# Side-chain variation in a minibinder against an SsgA family regulator

The starting design is a 65-residue minibinder that lays a helix and a long strand against an SsgA family sporulation and cell division regulator from Streptomyces.

Target sequence: MSVPNELSTPLPAELHYDMSDPYAVRLSIGAPAARPVDWVFARSLLTEGLHRPTGTGDVLVIPRHRCHPGSVRIVLRSGAGVAQVDIAASAVAAFLRRTVSLVPPGAESLHVDLDRVLDELTDRQD

Starting design: SPEAEALDFLYEAVEAARRIRAANGPPPDWPEFEYGEDPDDPGGIYLRVWAIVRVRRNPAARRRQ

The two are predicted to dock like this:
Amino acid sequence: MSVPNELSTPLPAELHYDMSDPYAVRLSIGAPAARPVDWVFARSLLTEGLHRPTGTGDVLVIPRHRCHPGSVRIVLRSGAGVAQVDIAASAVAAFLRRTVSLVPPGAESLHVDLDRVLDELTDRQD
Amino acid sequence: SPEAEALDFLYEAVEAARRIRAANGPPPDWPEFEYGEDPDDPGGIYLRVWAIVRVRRNPAARRRQ
């Protein structure tokens, strides 16, 4: 039987979404007297993770339906270990709804590709 | 790696926050749920929230003095 090498505490967290990077969300974890720590991952990973365990890489999103109130667990893996970040599911859902108002799913490429195409078409403007 | 470095930093942050809480009592106020946008940058949205952060280190990665 091994002794777990695990610590937990509430920390301030932020989720960010910007139309200039419409496929991604940024998770930022704050700490006393320290710089925030950031992870960037797909918005769709978070959306799908509200309903079923989703992800295969360094970021996995898992719904915790049995919690009251319900939460979403974001699992961050590396060679150094594993972090689990639990956020109220209702808060994540509300955040995602607002991102949908800015850029609906399926419209992300228009915000990225259109800007690039317009730049290329107007690159040689007098 | 940047991911390993970030996770080590987060472990230390959790450890420090636990010591401060034990010494000083409850953490500072942070809204249970706050949504916002920068009026000067309408393309940006944020959520501020308390998250329960749990970190487990790989025993092999604990090679520190």
């Amino acid at each position: 039987m091994s002794v777990p090498n695990e610590l937990s505490t509430p920390l301030p967290a932020e989720l960010h979404y910007d139309m200039s990077d419409p496929y991604a969300v940024r998770l930022s974890i704050g700490a006393p007297a320290a710089r925030p720590v950031d992870w960037v991952f797909a918005r769709s990973l978070l959306t799908e993770g509200l309903h079923r365990p989703t992800g295969t890489g360094d970021v996995l999103v898992i719904p915790r339906h049995r919690c009251h109130p319900g939460s979403v667990r974001i699992v961050l893996r590396s060679g150094a270990g594993v972090a689990q970040v639990d956020i109220a599911a209702s808060a994540v859902a509300a955040f995602l709804r607002r991102t949908v108002s800015l850029v609906p799913p399926g419209a992300e490429s228009l915000h990225v590709d259109l800007d690039r195409v317009l730049d290329e078409l107007t690159d040689r403007q007098d | 790696s940047p991911e390993a470095e970030a996770l080590d930093f987060l472990y230390e942050a959790v450890e420090a926050a636990r010591r401060i809480r034990a010494a000083n009592g409850p953490p500072p106020d942070w809204p249970e749920f706050e949504y916002g946008e920068d009026p000067d940058d309408p393309g940006g949205i944020y959520l501020r929230v308390w998250a329960i952060v749990r970190v487990r280190r790989n025993p092999a990665a604990r090679r520190r003095q």

All structures and binding effects described here are computed, and however plausible they seem, none has been measured.

The binder's second strand pairs through backbone hydrogen bonds with the target from Asn5 to Tyr17, and its later portion also pairs with target Val82 to Asp86. The binder helix covers target Leu7, Ile29 and Trp39, while binder Phe33, Tyr35, Ile45 and Leu47 meet the target helix that carries Ala91, Phe95 and Arg98. Mutations always refer to the binder, and each candidate is made from and compared with the incumbent, the best design so far.

## 1. L7F

L7F, in the binder helix, leaves predicted binding about the same. Leucine rests on target Gly81, Val82 and Ala83, and the larger ring extends to Leu76, Arg77 and Ser78. Farther along, the helix loses touch with target Pro32, which may offset the gain. The starting design remains the incumbent.

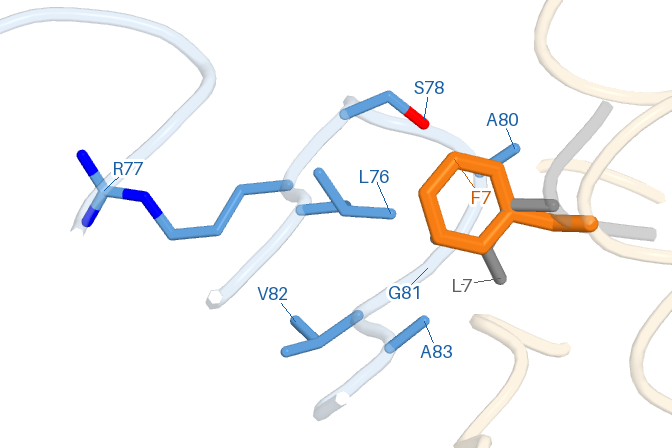
L7F, with the old side chain in gray, the new one in orange, and target Leu76 to Ser78 and Ala80 to Ala83 in blue. In every panel, a dashed line is a polar contact in that particular model; the discussion ignores those that don't recur across predictions.

## 2. R62S

R62S, in the binder's tail, has no appreciable effect on the modelled interface. Arginine lies against target Asn5, whereas the short serine finds no lasting partner, suggesting that this peripheral contact contributes little. The mutation is not retained.

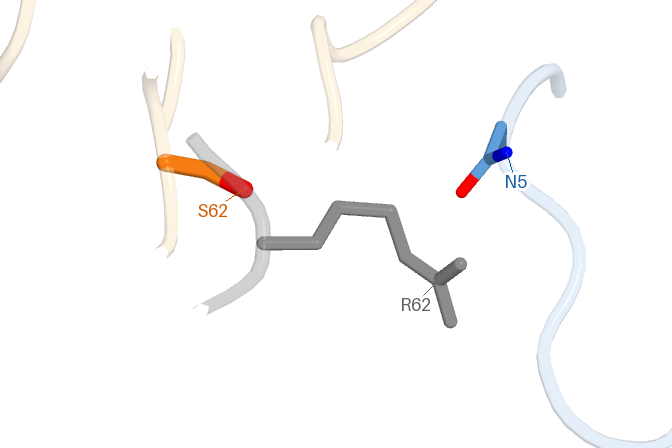
R62S beside target Asn5.

## 3. V14N and L47P

The candidate combining V14N in the helix with L47P in the second strand is expected to be a far weaker binder and is dropped. In the incumbent, Val14 covers target Leu7 to Thr9, while binder Leu47 hydrogen-bonds to the backbone of target Leu15 and touches Ala91 and Phe95. The candidate cannot be placed reliably, so its contacts are unknown. Proline lacks the amide hydrogen used in strand pairing, and asparagine is polar; either could be responsible.

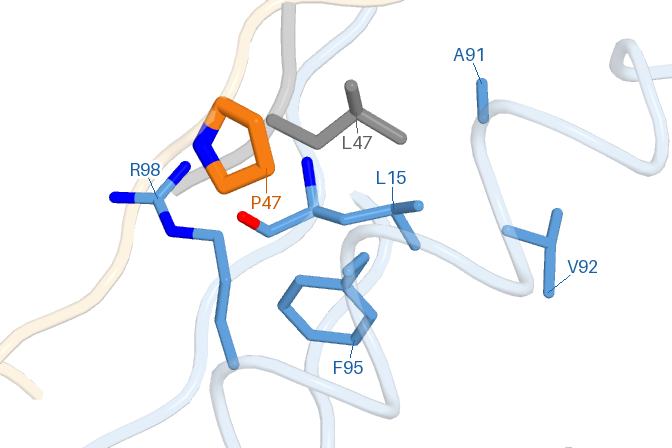
L47P with target Leu15, Ala91 and Phe95.

## 4. R21Y

R21Y, late in the binder helix, is predicted to boost binding. Tyrosine gives up arginine's hydrogen bond to target Thr9 but still lies against Pro10 and bonds to its backbone. An aromatic ring may suit the proline surface better than a flexible, charged chain does, although no added contact accounts for the gain. This candidate becomes the incumbent.

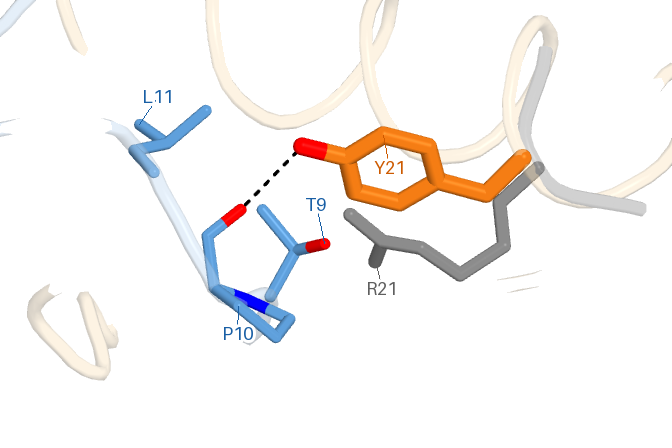
R21Y with target Thr9, Pro10 and Leu11.

## 5. L7F

With Tyr21 in place, L7F again makes little difference to predicted binding. Here leucine touches target Ser78 and Gly81 to Ala83, and phenylalanine keeps only the latter stretch. The extra bulk brings no wider coverage, and the incumbent keeps leucine.

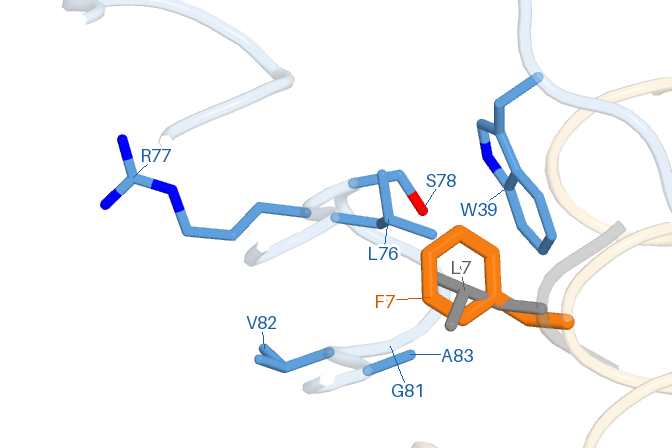
L7F with target Trp39, Leu76 to Ser78 and Gly81 to Ala83.

## 6. Y11R and R18D

The modelled interface deteriorates when Y11R and R18D enter the helix together. Binder Tyr11 touches target Asn5 and Leu7, while binder Arg18 lies along target Leu7 and Thr9 and bonds to the Ser8 backbone. Neither replacement holds a contact, and the binder's own Leu7 leaves target Gly81 to Ala83. The pair appears to unseat the helix, though the share of each mutation is unclear. Both are discarded.

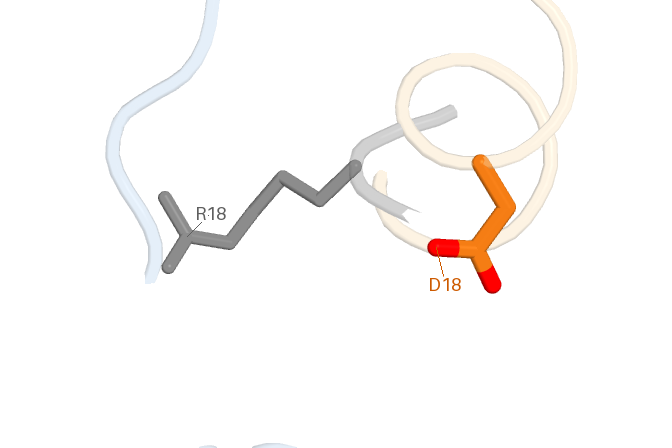
R18D, with the old binder superimposed on the new pose and no target residue near enough to draw.

## 7. E3D

E3D, at the start of the helix, is predicted to be neutral. Aspartate is shorter than glutamate but still puts a negative charge near target Asp58, so any repulsion presumably persists. The incumbent retains Glu3.

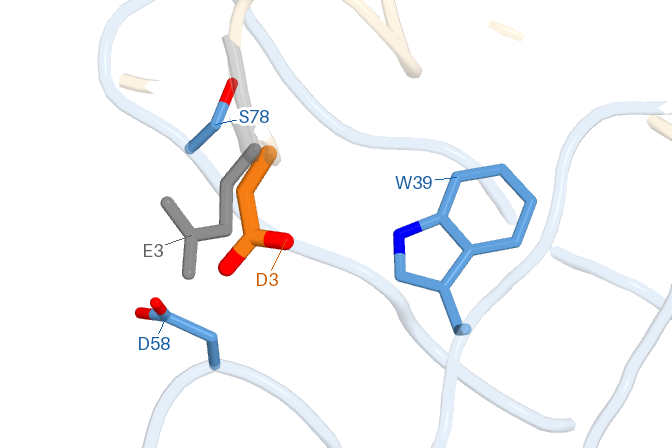
E3D with target Trp39, Asp58 and Ser78.

## 8. V55I

Predicted binding holds steady with V55I in the second strand. Isoleucine preserves the backbone hydrogen bond to target Leu7 and adds packing against Leu7 and Ala83, while nearby helix contacts shift. Another β-branched residue evidently fits, but without net benefit, and valine stays.

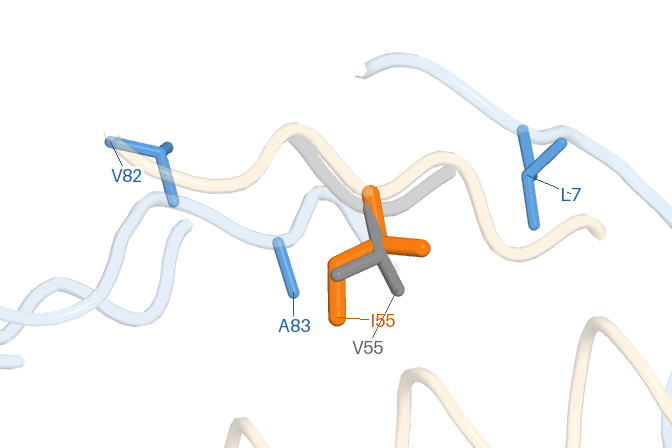
V55I with target Leu7, Val82 and Ala83.

## 9. A61L

A61L, in the tail, yields a candidate expected to bind about as well as the incumbent. Both alanine and leucine touch only target Ala80, so the added hydrophobic surface finds no new partner. It is not carried forward.

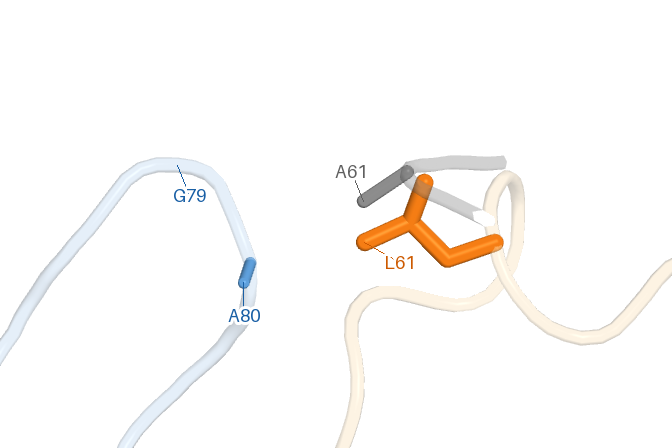
A61L near target Gly79 and Ala80, with the old binder superimposed on the new pose.

## 10. E37M and L47K

Together, E37M in the first strand and L47K in the second are predicted to diminish binding. Glu37 only grazes target Arg98, and methionine makes no stable contact. Lysine keeps leucine's backbone bond to target Leu15 and its contacts with Ala91 and Phe95, but no longer packs against Leu15. A charge in this hydrophobic site is a likely cost, although removing the acid near Arg98 may also matter. Neither is kept.

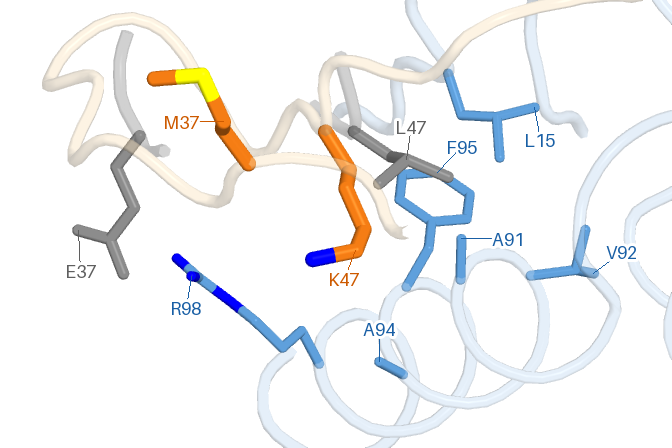
L47K and E37M with target Leu15, Ala91, Phe95 and Arg98.

## 11. V55Y

The V55Y candidate is expected to be a weaker binder and is set aside. Tyrosine reaches target Val82 and Ala83 but loses the backbone bond to target Leu7, and the bond between binder Arg57 and target Asn5 also disappears. Since isoleucine is tolerated, the ring is probably too bulky to let the strands stay paired here.

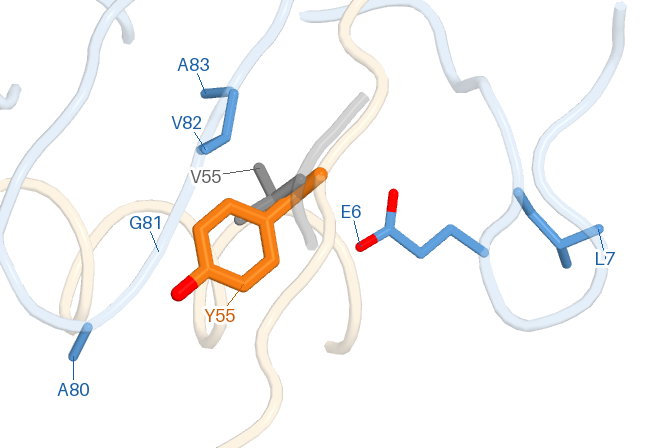
V55Y with target Glu6, Leu7, Val82 and Ala83.

## 12. L7F and Y35I

With L7F in the helix and Y35I in the first strand, the modelled interface improves. Phenylalanine adds target Leu76 and Arg77 to leucine's contacts. Where Tyr35 meets only target Arg98, isoleucine also reaches Ala94 and Phe95, and binder Phe33 gains Ala94 too. L7F alone is neutral on this incumbent, which points to better hydrophobic packing by Ile35 or to a joint effect. Both mutations pass into the new incumbent.

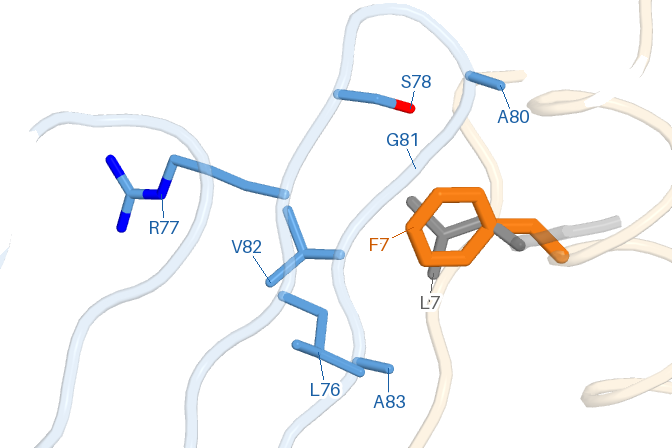
L7F with target Leu76 to Ser78 and Ala80 to Ala83.

## 13. R18A

Shortening a helix side chain through R18A scarcely alters predicted binding. In this incumbent, arginine leans on target Leu7, whereas alanine merely brushes Thr9. The long side chain thus appears dispensable, suggesting that candidate 6 suffers from more than its removal. The incumbent is unchanged.

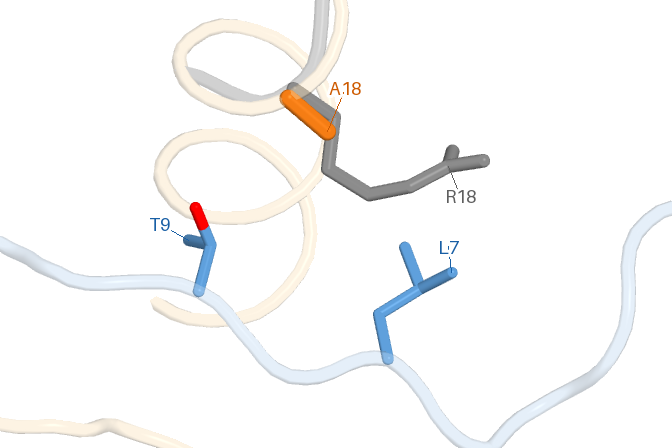
R18A with target Leu7 and Thr9.

## 14. F9A and F33I

F9A in the helix and F33I in a loop leave the modelled interface about as favorable as before. Alanine gives up packing on target Arg35 and Val37, only skimming the latter, and isoleucine keeps target Ala91 but loses Ala94. Contacts gained elsewhere with target Pro12 and Pro32 may compensate, though others with Pro10 and His16 lapse. Neither mutation is adopted.

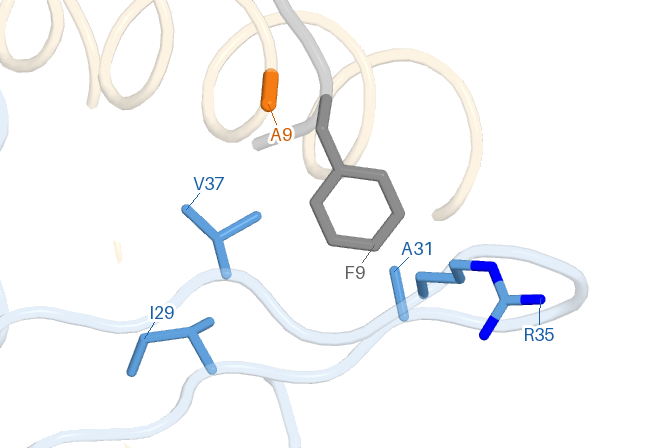
F9A with target Ile29, Ala31, Arg35 and Val37.

## 15. R56A

No clear change in binding is predicted for R56A, late in the second strand. The salt bridge to target Glu6 is lost, but alanine touches Val3 and Glu6 and keeps the backbone bond to target Val82. Pairing seems to matter more here than charge. The incumbent keeps arginine.

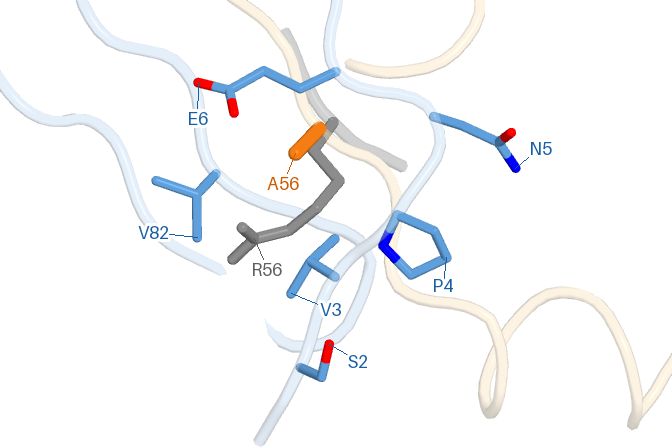
R56A with target Ser2 to Glu6 and Val82.

## 16. A4D

A4D, early in the helix, is expected to give a stronger binder. Alanine hardly reaches target Ala80, whereas aspartate sits against Gly79 and Ala80 and hydrogen-bonds to their backbone. A short carboxylate is well suited to a loop's exposed amides and plausibly anchors this one. Binder Phe7 loses target Leu76 to Ser78, while binder Val55 gains packing on target Leu7 and Ala83. The candidate becomes the incumbent.

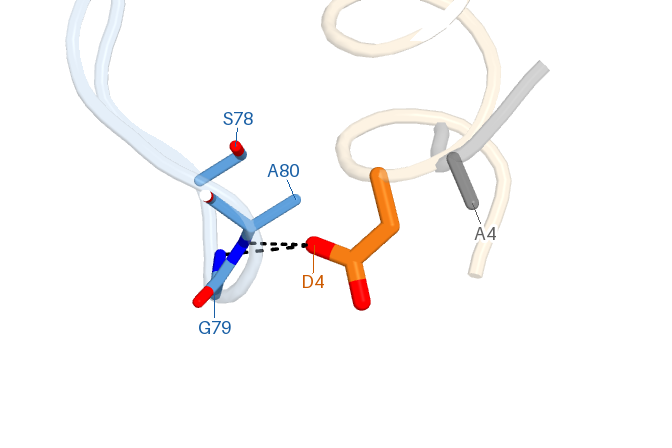
A4D with target Ser78, Gly79 and Ala80.

## 17. W30I and I45M

Combining W30I in a loop with I45M in the second strand has little predicted effect. Neither residue at binder position 30 engages the target steadily. Methionine keeps the backbone bond to target Tyr17 and contact with Arg98 and Thr99, but loses Phe95 and Leu102. This end of the strand seems to tolerate reduced packing. The pair is not retained.

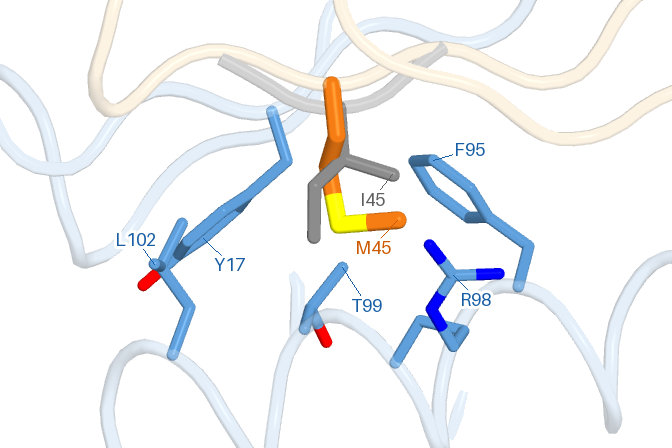
I45M with target Tyr17, Phe95, Arg98, Thr99 and Leu102.

## 18. G43K and W50I

The candidate with G43K in a loop and W50I in the second strand is expected to roughly match the incumbent. Lysine preserves the backbone bond to target Met19 and adds packing there. Isoleucine covers target Pro10 to Pro12 as tryptophan does, so the large ring may be unnecessary. The incumbent stands.

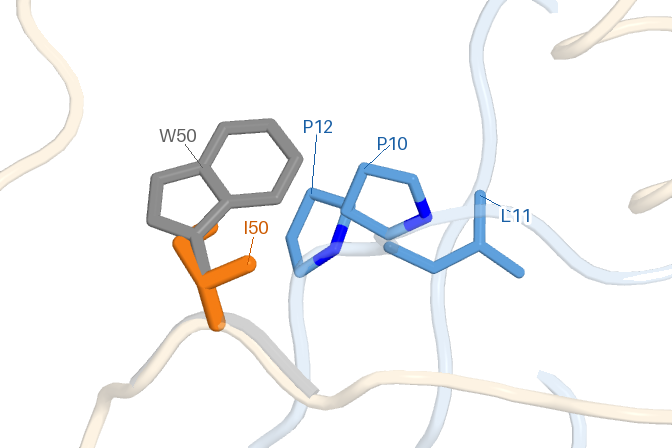
W50I with target Pro10, Leu11 and Pro12.

## 19. R18M and W30M

Predicted binding is essentially unmoved by R18M in the helix and W30M in the following loop. Methionine loses arginine's bond to the target Ser8 backbone but still lies along Leu7 and Thr9, consistent with that bond being dispensable. Binder position 30 remains disengaged, and neither mutation is kept.

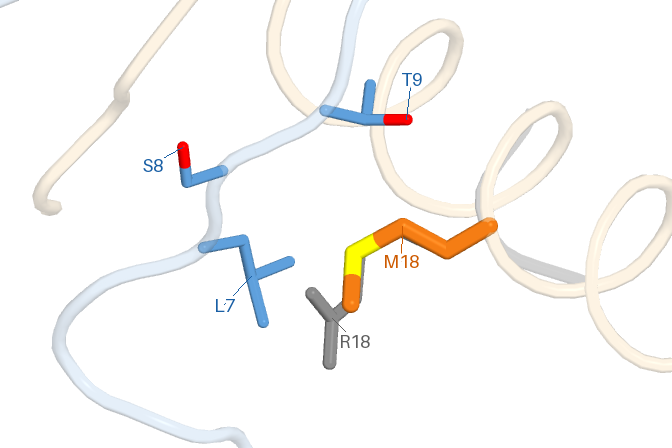
R18M with target Leu7, Ser8 and Thr9.

## The final design and the target's preferences

The best design overall is candidate 16, which carries A4D, L7F, R21Y and Y35I. Its interface is modelled with confidence, and it is expected to be a far stronger binder than the starting design.

Final design: SPEDEAFDFLYEAVEAARRIYAANGPPPDWPEFEIGEDPDDPGGIYLRVWAIVRVRRNPAARRRQ

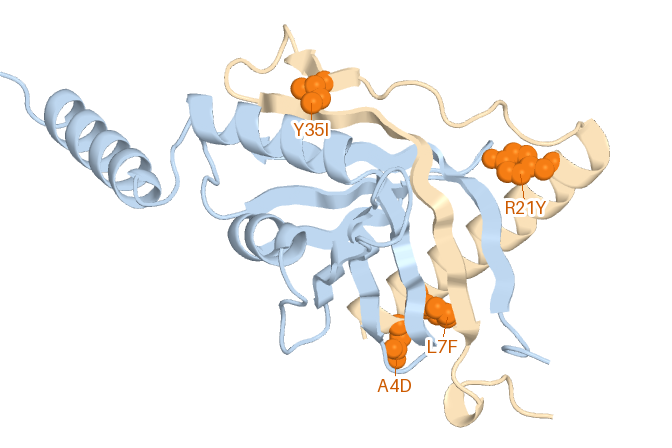
The final complex, with the target in pale blue, the binder in pale orange and side chains that differ from the start as orange spheres.

The predictions favor a continuously paired binder strand from Ile45 to Arg56, with hydrophobic side chains at positions 47, 49 and 53 and a compact, β-branched valine or isoleucine at 55. Around this core, they favor aspartate at 4 for the backbone of target Gly79 and Ala80, tyrosine at 21 against target Pro10, and isoleucine at 35 on the target helix, the last tested only alongside phenylalanine at 7. Binder Leu10 and Val14 supply nonpolar packing from the helix, while positions 30, 56, 61 and 62 tolerate the replacements tried.

The clearest thing to avoid is a bulky tyrosine at binder position 55. Evidence from paired mutations also argues, less directly, against proline or lysine at 47, asparagine at 14, and arginine at 11 combined with aspartate at 18. Overall, the predictions favor side chains that complement the local surface while leaving the strand paired and the helix seated.